Engineer: The site has a glycine just past a helix, with no side chain to shield its backbone. It belongs to a TfoX N-terminal domain-containing protein from Micrococcales, and the binder is an antibody Fv.

The target sequence is: MAYDEVLAHRIREILADEPDLTERAMFGGLGFMLSGHMAAAAGSGGDVMVRVDPADAAEHHASGLVEPMIMRGKEMAGWMEAPADAVATDEALAQVVGWGVAYVRTLPPKVKKPKAR

The starting design is: VH: DVQLQESGPSLVKPSQTLSLTCSVTGDSITLGDWSWIRKFPGNRLEYMGYVSYSGSSAYNPSLKSRISITRDTSKNQYYLDLNSVTTEDTATYYCANLRKAYWGQGTLVTVSA VL: DIVLTQSPATLSVTPGNSVSLSCRASQSVINTLHWYQQKSHESPRLLIKYASSLESGIPSRFSGSGSGTDFTLSINSVETEDFGMYFCQQVSTANKTFGGGTKLEIK

Here is the predicted structure of the unmutated complex.
């Protein structure tokens, strides 16, 4: 299973009122996209990846809910992960996902005109 | 298996600097945050601060003027320096990685003239 | 700084009975509240993380509940090895304060 389906459902409910929400299956997870930017992703073990403003990363880390993502010994600026235990409650999950939404909404949209259906 | 071991003097005189080392084996101190906590006589725990995964530090505001927590990644060690100690600093000192639930065994430091 | 107030300071219980220990935070910590046991001459032992998540290897008679400012550690059918100190800790800020502790002792 590439992502936790129950967690993905919980994130969908948090994002239910976002008009431009799309989902993208990824290696190791399900990405939740707003205007072409990934705000959050559901991992396979119940963890949540979130994209944050790099300037806020230290404050978010100090909250106890997220850790910086480290790749090959190097911090991936603006990418953080909440362990499954930390986001087991809806309040904690909404807080973490909310950081991703807030940051992504500051970015220029990555949209080209949608294809006709 | 991960092991944390505190080392340093067991007796420090008032006004001196208390210096302790935490030696970490089985994990890298470049991963996660590494804390110092102390237990006073009477069983009260006090969080002292940490050195982060990035090498920056944060401290208990009540100690901020006298505490330093640093690391040496080449030795996989991190350190506590507490300046200008008094008898009120007598405690058992623990190093810990709280998120991973790793704790040292603790070392008693007595501050006495 | 976030102040954690634990009550009662001492709790006497006969083995086999159940108890609840209280921790109140001076401001909301959402769920970033952990519970520890500490016996004499030992390091603290993590029991519960994120208010309600039982740490691996901890007996299921331990459970945690609460969110925001009011938290409870429950021990169902206390055993003789459970006597000792219990601390809550919040980790929502960089200064990760502990509560004053509850001593659980034999009645």
């Amino acid at each position: 299973m590439a992502y936790d389906e129950v967690l993905a459902h919980r994130i969908r409910e948090i994002l239910a009122d976002e008009p431009d929400l799309t989902e993208r299956a990824m290696f190791g997870g399900l990405g939740f996209m707003l205007s072409g930017h990934m705000a959050a992703a559901a991992g396979s073990g119940g963890d949540v990846m979130v994209r944050v403003d790099p300037a806020d990363a230290a404050e978010h880390h100090a909250s106890g809910l997220v850790e910086p993502m480290i790749m090959r010994g190097k911090e991936m600026a603006g990418w953080m992960e909440a362990p499954a235990d930390a986001v087991a409650t809806d309040e904690a999950l909404a807080q973490v996902v909310g950081w991703g939404v807030a940051y992504v909404r500051t970015l220029p949209p990555k949209v080209k005109k949608p294809k006709a259906r | 298996d991960v092991q944390l071991q505190e080392s340093g003097p067991s007796l420090v005189k008032p006004s001196q600097t208390l210096s302790l080392t935490c030696s970490v084996t089985g994990d890298s101190i470049t991963l996660g945050d590494w804390s110092w906590i102390r237990k006073f006589p009477g069983n009260r725990l006090e969080y002292m601060g940490y050195v982060s995964y990035s090498g920056s530090s944060a401290y208990n505001p009540s100690l901020k003027s006298r505490i330093s927590i640093t690391r040496d990644t080449s030795k996989n060690q991190y350190y506590l320096d507490l300046n200008s100690v008094t008898t009120e600093d007598t405690a058992t000192y623990y190093c810990a990685n709280l998120r991973k639930a790793y704790w040292g065994q603790g070392t008693l430091v007595t501050v006495s003239a | 700084d976030i102040v954690l107030t634990q009550s009662p300071a001492t709790l006497s219980v006969t083995p086999g009975n159940s108890v609840s220990l209280s921790c109140r935070a001076s401001q909301s910590v959402i769920n970033t509240l952990h519970w520890y046991q500490q016996k004499s001459h030992e390091s603290p032992r993590l029991l519960i993380k994120y208010a309600s998540s039982l740490e691996s290897g901890i007996p299921s008679r331990f459970s945690g509940s609460g969110s925001g400012t009011d938290f409870t550690l429950s021990i169902n059918s206390v055993e003789t090895e459970d006597f000792g100190m219990y601390f809550c800790q919040q980790v929502s800020t960089a200064n990760k304060t502990f509560g004053g502790g509850t001593k659980l002792e034999i009645k």

How do they meet?

Analyst: Every structure and binding call here is predicted, not measured. HC and LC mark the binder's heavy and light chains, each numbered sequentially. That glycine, target Gly64, hydrogen-bonds through its backbone to LC Tyr50 and LC Val91. HC Asp33 and HC Tyr53 meet target His61, while salt bridges join HC Arg99 to target Glu67 and LC Lys49 to target Asp85.

Engineer: Would mutating LC tyrosine 50 to valine make binding worse or better?

Analyst: Far worse, by prediction. This CDR-L2 tyrosine bonds to the target's Gly64 backbone and lies against its Asp85 and Ala86. With valine, no reliable complex emerges. A short, nonpolar side chain probably can neither make that bond nor cover that surface.

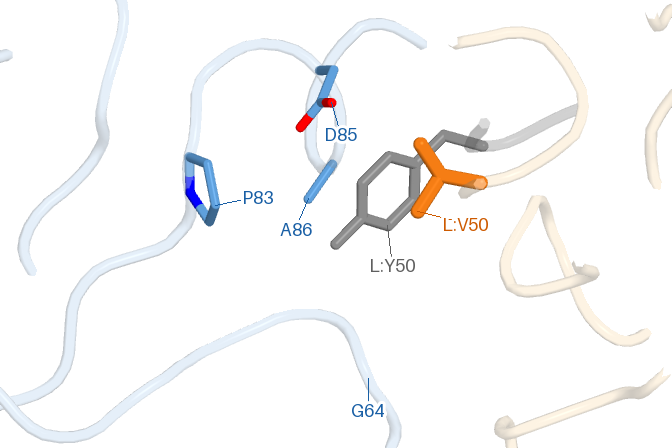
LC tyrosine 50 to valine near target Gly64, Asp85 and Ala86, with the old side chain gray, the new one orange and target residues blue. In every panel, a dashed line is a polar contact in that particular model; the discussion ignores those that don't recur across predictions.

Engineer: What do HC arginine 99 to lysine, LC valine 91 to isoleucine and LC threonine 93 to asparagine together do to the strength of the complex?

Analyst: They are predicted to strengthen it. In CDR-H3, HC Lys99 keeps the salt bridge to target Glu67 and adds a hydrogen bond to the target's Val66 backbone. In CDR-L3, LC Ile91 rests against target Gly64, where valine makes a backbone bond, and LC Asn93 turns a glancing contact with target Ala62 into a backbone-to-backbone bond. No single mutation can take the credit, and all three carry forward in the best design so far.

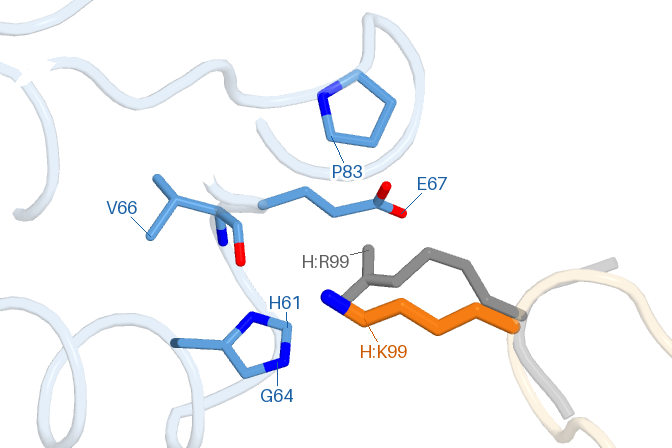
HC arginine 99 to lysine, with target His61, Val66 and Glu67.

Engineer: Is a candidate with HC tyrosine 53 to phenylalanine, LC threonine 32 to leucine and LC isoleucine 91 to leucine an improvement on that?

Analyst: No, a large predicted regression, with no dependable binding mode. HC Tyr53, in CDR-H2, sits against target His61, Pro68 and Glu75 and hydrogen-bonds to that glutamate. Phenylalanine lacks the hydroxyl, while the leucines reshape side chains touching target Leu65 and Gly64. Any of these could be responsible.

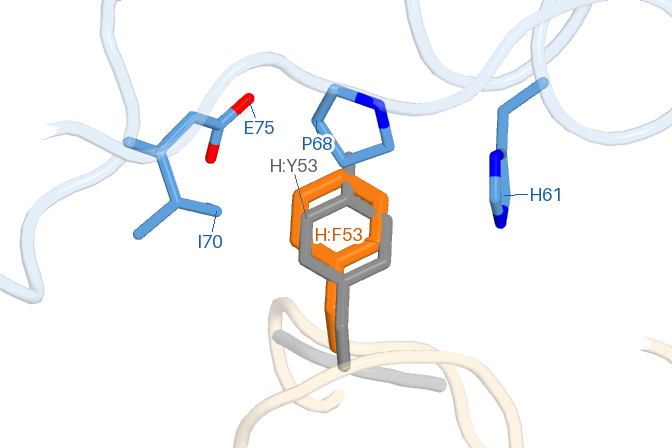
HC tyrosine 53 to phenylalanine, with target His61, Pro68 and Glu75.

Engineer: Does HC leucine 31 to serine leave affinity intact?

Analyst: Yes, predicted affinity is about the same. This CDR-H1 leucine only grazes target Ile70, and serine makes no lasting contact, so there seems little to lose. The leucine stays.

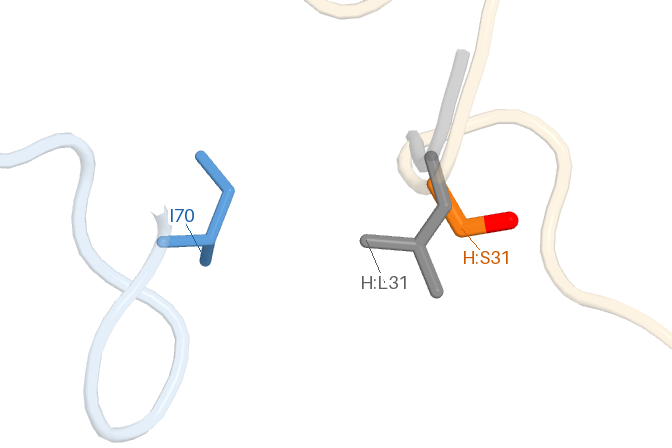
HC leucine 31 to serine, with target Ile70.

Engineer: What's the verdict on HC aspartate 33 to leucine, HC tyrosine 53 to phenylalanine and LC asparagine 93 to valine?

Analyst: Unfavorable: much weaker predicted binding, and the Fv cannot be placed with confidence. The HC mutations remove polar groups suited to the hydrogen bonds with target His61 and Glu75. Valine might also disturb the backbone bond from LC Asn93 to target Ala62, but the effects can't be separated.

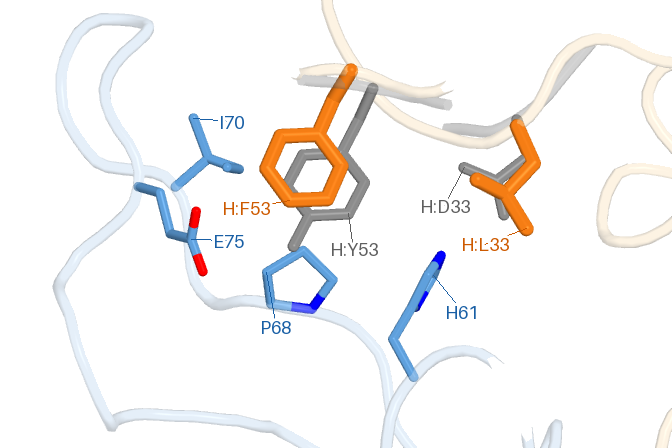
HC tyrosine 53 to phenylalanine and HC aspartate 33 to leucine, overlaid on the earlier design's pose beside target His61, Pro68 and Glu75.

Engineer: Would HC lysine 99 to arginine, LC threonine 32 to isoleucine and LC isoleucine 91 to valine make binding worse or better?

Analyst: Far worse, as modelled. LC Val91 only brushes target residues 62 to 64, where isoleucine presses on the glycine. Yet HC Arg99 keeps the salt bridge and bonds to the backbones of target His61 and Val66, LC Ile32 touches target Gly64 as well as Leu65, and LC Asn31 gains contact with target Thr89. The contacts don't explain so large a drop.

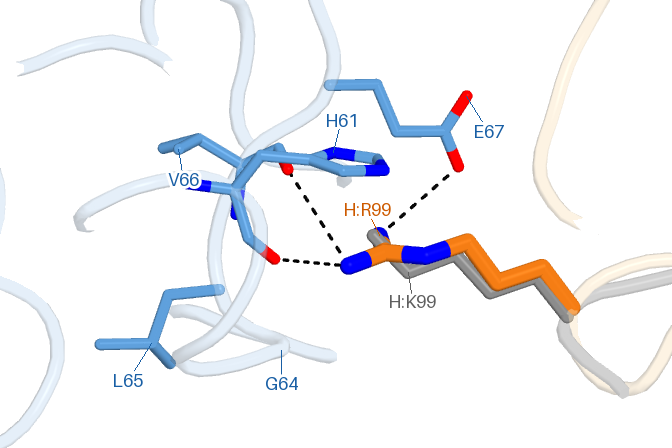
HC lysine 99 to arginine, with target His61, Gly64, Val66 and Glu67.

Engineer: What do LC isoleucine 30 to phenylalanine, LC threonine 32 to glycine and LC tyrosine 50 to aspartate do to the complex?

Analyst: They are expected to weaken it greatly, leaving no trustworthy pose. In CDR-L1, phenylalanine adds bulk where isoleucine meets target Glu91 and Ala92, and glycine removes the side chain touching target Leu65. Aspartate replaces the tyrosine ring with a negative charge near target Asp85, which may repel it.

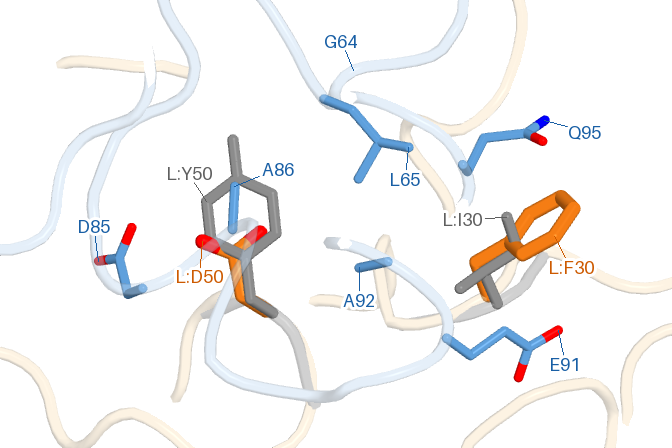
LC isoleucine 30 to phenylalanine and LC tyrosine 50 to aspartate, overlaid on the earlier design's pose beside target Gly64, Asp85, Glu91 and Ala92.

Engineer: Is LC serine 92 to arginine an improvement?

Analyst: No, a predicted regression. This CDR-L3 serine lightly touches target Ala62 and Ser63, whereas arginine reaches target Gln95 for a hydrogen bond. Accommodating the long side chain may cost more than the bond returns.

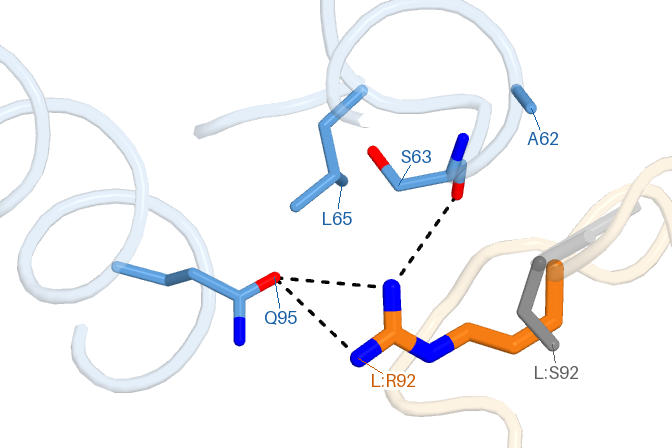
LC serine 92 to arginine, with target Ala62, Ser63 and Gln95.

Engineer: Do LC isoleucine 30 to asparagine, LC tyrosine 50 to leucine and LC lysine 96 to isoleucine leave affinity intact?

Analyst: No, computed affinity drops sharply, and no convincing complex forms. Asparagine makes the contact with target Glu91 and Ala92 polar, and leucine has no hydroxyl for target Gly64. LC Lys96 only skims target Ala62 to begin with. Losing the tyrosine is a plausible cause, though this candidate doesn't isolate it.

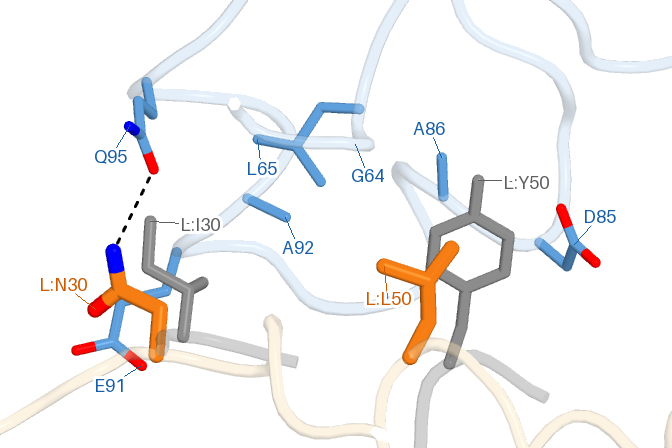
LC isoleucine 30 to asparagine and LC tyrosine 50 to leucine, with target Gly64, Asp85, Glu91 and Ala92.

Engineer: What's the verdict on LC threonine 32 to leucine, LC tyrosine 50 to glutamine and LC alanine 94 to methionine?

Analyst: Unfavorable: far weaker predicted binding, with no settled pose. Glutamine can hydrogen-bond but offers no ring to lay against target Asp85 and Ala86. The other mutations add bulk near target Leu65 and Ala62, so crowding could contribute.

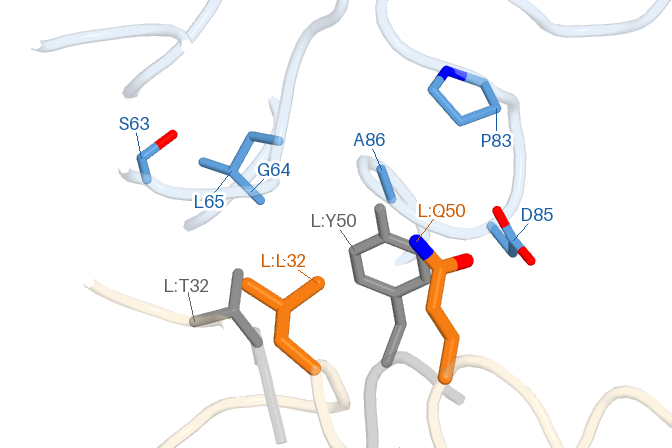
LC tyrosine 50 to glutamine and LC threonine 32 to leucine, with target Gly64, Leu65, Asp85 and Ala86.

Engineer: Would LC tyrosine 50 to leucine alone make binding worse or better?

Analyst: Far worse in the prediction, again without a reliable complex. Like valine, leucine suggests that hydrophobicity cannot replace a ring against target Asp85 and Ala86 combined with a hydrogen bond to target Gly64.

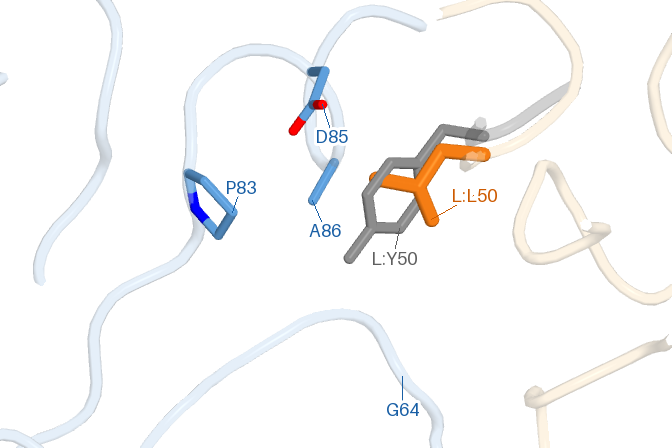
LC tyrosine 50 to leucine, with target Gly64, Asp85 and Ala86.

Engineer: What does LC isoleucine 30 to leucine do to the strength of the complex?

Analyst: It strengthens the modelled complex. Isoleucine touches target Glu91 and Ala92, and leucine only the glutamate, so the contacts don't account for the gain. Moving the branch away from the backbone may ease the fit against that helix. This candidate becomes the best design so far.

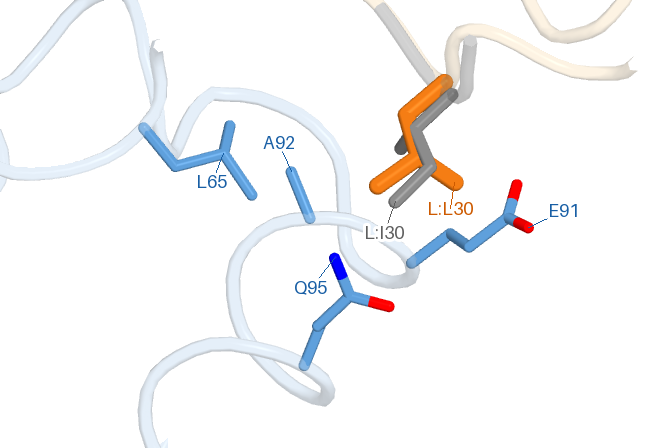
LC isoleucine 30 to leucine, with target Glu91, Ala92 and Gln95.

Engineer: Does LC serine 28 to histidine improve on it?

Analyst: No, predicted binding is neither better nor worse. The CDR-L1 serine hardly reaches target Glu91, while histidine hydrogen-bonds to it. At the rim of an interface, such a bond may merely replace one with water. The serine stays.

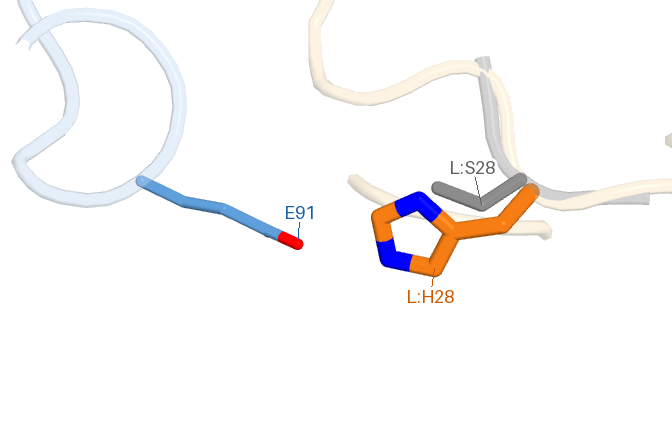
LC serine 28 to histidine, with target Glu91.

Engineer: Does LC serine 92 to leucine leave affinity intact?

Analyst: No, expected affinity falls steeply, and the Fv has no credible placement. Serine makes only faint contact with target Ala62 and Ser63, yet both arginine and leucine do worse. That suggests tight space or a loop shape that depends on serine.

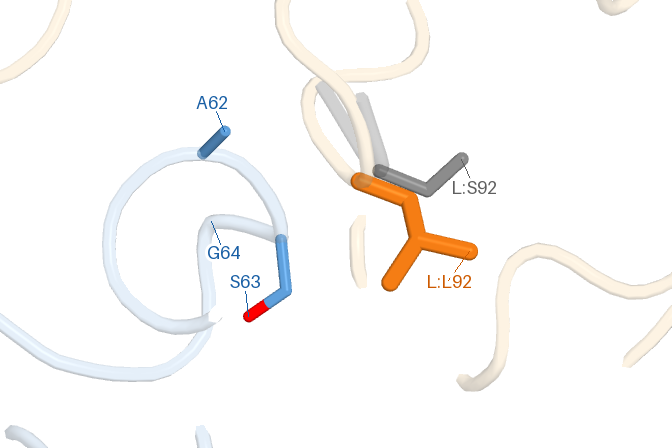
LC serine 92 to leucine, overlaid on the earlier design's pose beside target Ala62, Ser63 and Gly64.

Engineer: What's the verdict on HC lysine 99 to arginine by itself?

Analyst: Indifferent: no real change is predicted. Arginine keeps the salt bridge to target Glu67, although the bond to target Val66 disappears, as does the one from HC Tyr53 to target Glu75. The shared positive charge seems to matter more than those bonds. The lysine stays.

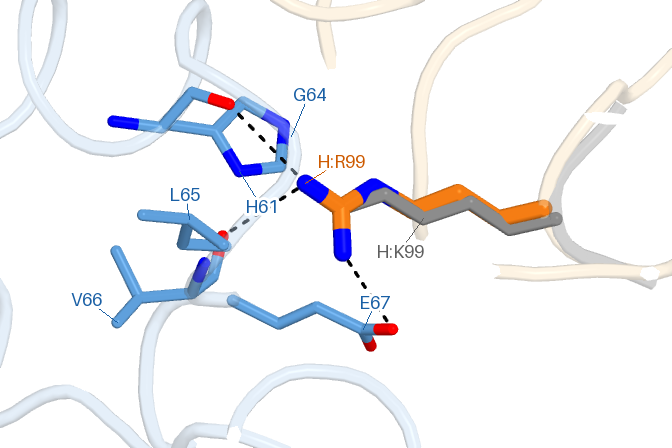
HC lysine 99 to arginine, with target His61, Val66 and Glu67.

Engineer: Which design is best overall?

Analyst: The one carrying HC Lys99, LC Leu30, LC Ile91 and LC Asn93. It is predicted to bind better than the start, with a confidently modelled interface.

Its sequence is: VH: DVQLQESGPSLVKPSQTLSLTCSVTGDSITLGDWSWIRKFPGNRLEYMGYVSYSGSSAYNPSLKSRISITRDTSKNQYYLDLNSVTTEDTATYYCANLKKAYWGQGTLVTVSA VL: DIVLTQSPATLSVTPGNSVSLSCRASQSVLNTLHWYQQKSHESPRLLIKYASSLESGIPSRFSGSGSGTDFTLSINSVETEDFGMYFCQQISNANKTFGGGTKLEIK

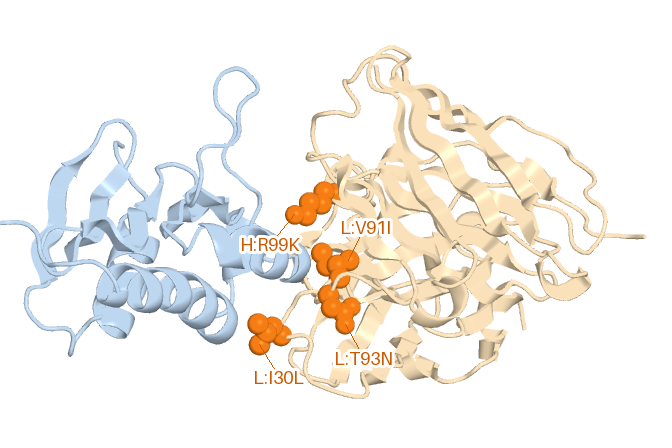
The whole final complex, with the target pale blue, the binder pale orange and side chains that differ from the start as orange spheres.

Engineer: So what does this target want from a binder?

Analyst: The predictions favor hydrogen bonds to its exposed backbone, flanked by charge pairs. The clearest preference is LC Tyr50, bridging target Gly64, Asp85 and Ala86, though its ring and hydroxyl are never tested separately. LC Ile91 and LC Asn93 pair backbones with target Gly64 and Ala62 in the final model, and LC Asn31 bonds to the backbone of target Asp85 and Ala86. Lysine or arginine at HC position 99 suits target Glu67, LC Lys49 pairs with target Asp85, and leucine is preferred over isoleucine at LC position 30.

They also favor keeping HC Asp33 and HC Tyr53 around target His61, and LC Thr32 against target Leu65, though that evidence comes only from combined mutations. They disfavor aliphatic replacements for LC Tyr50 and bulk at LC Ser92, and they show no reward for simply adding a hydrogen bond to target Glu91 or Gln95.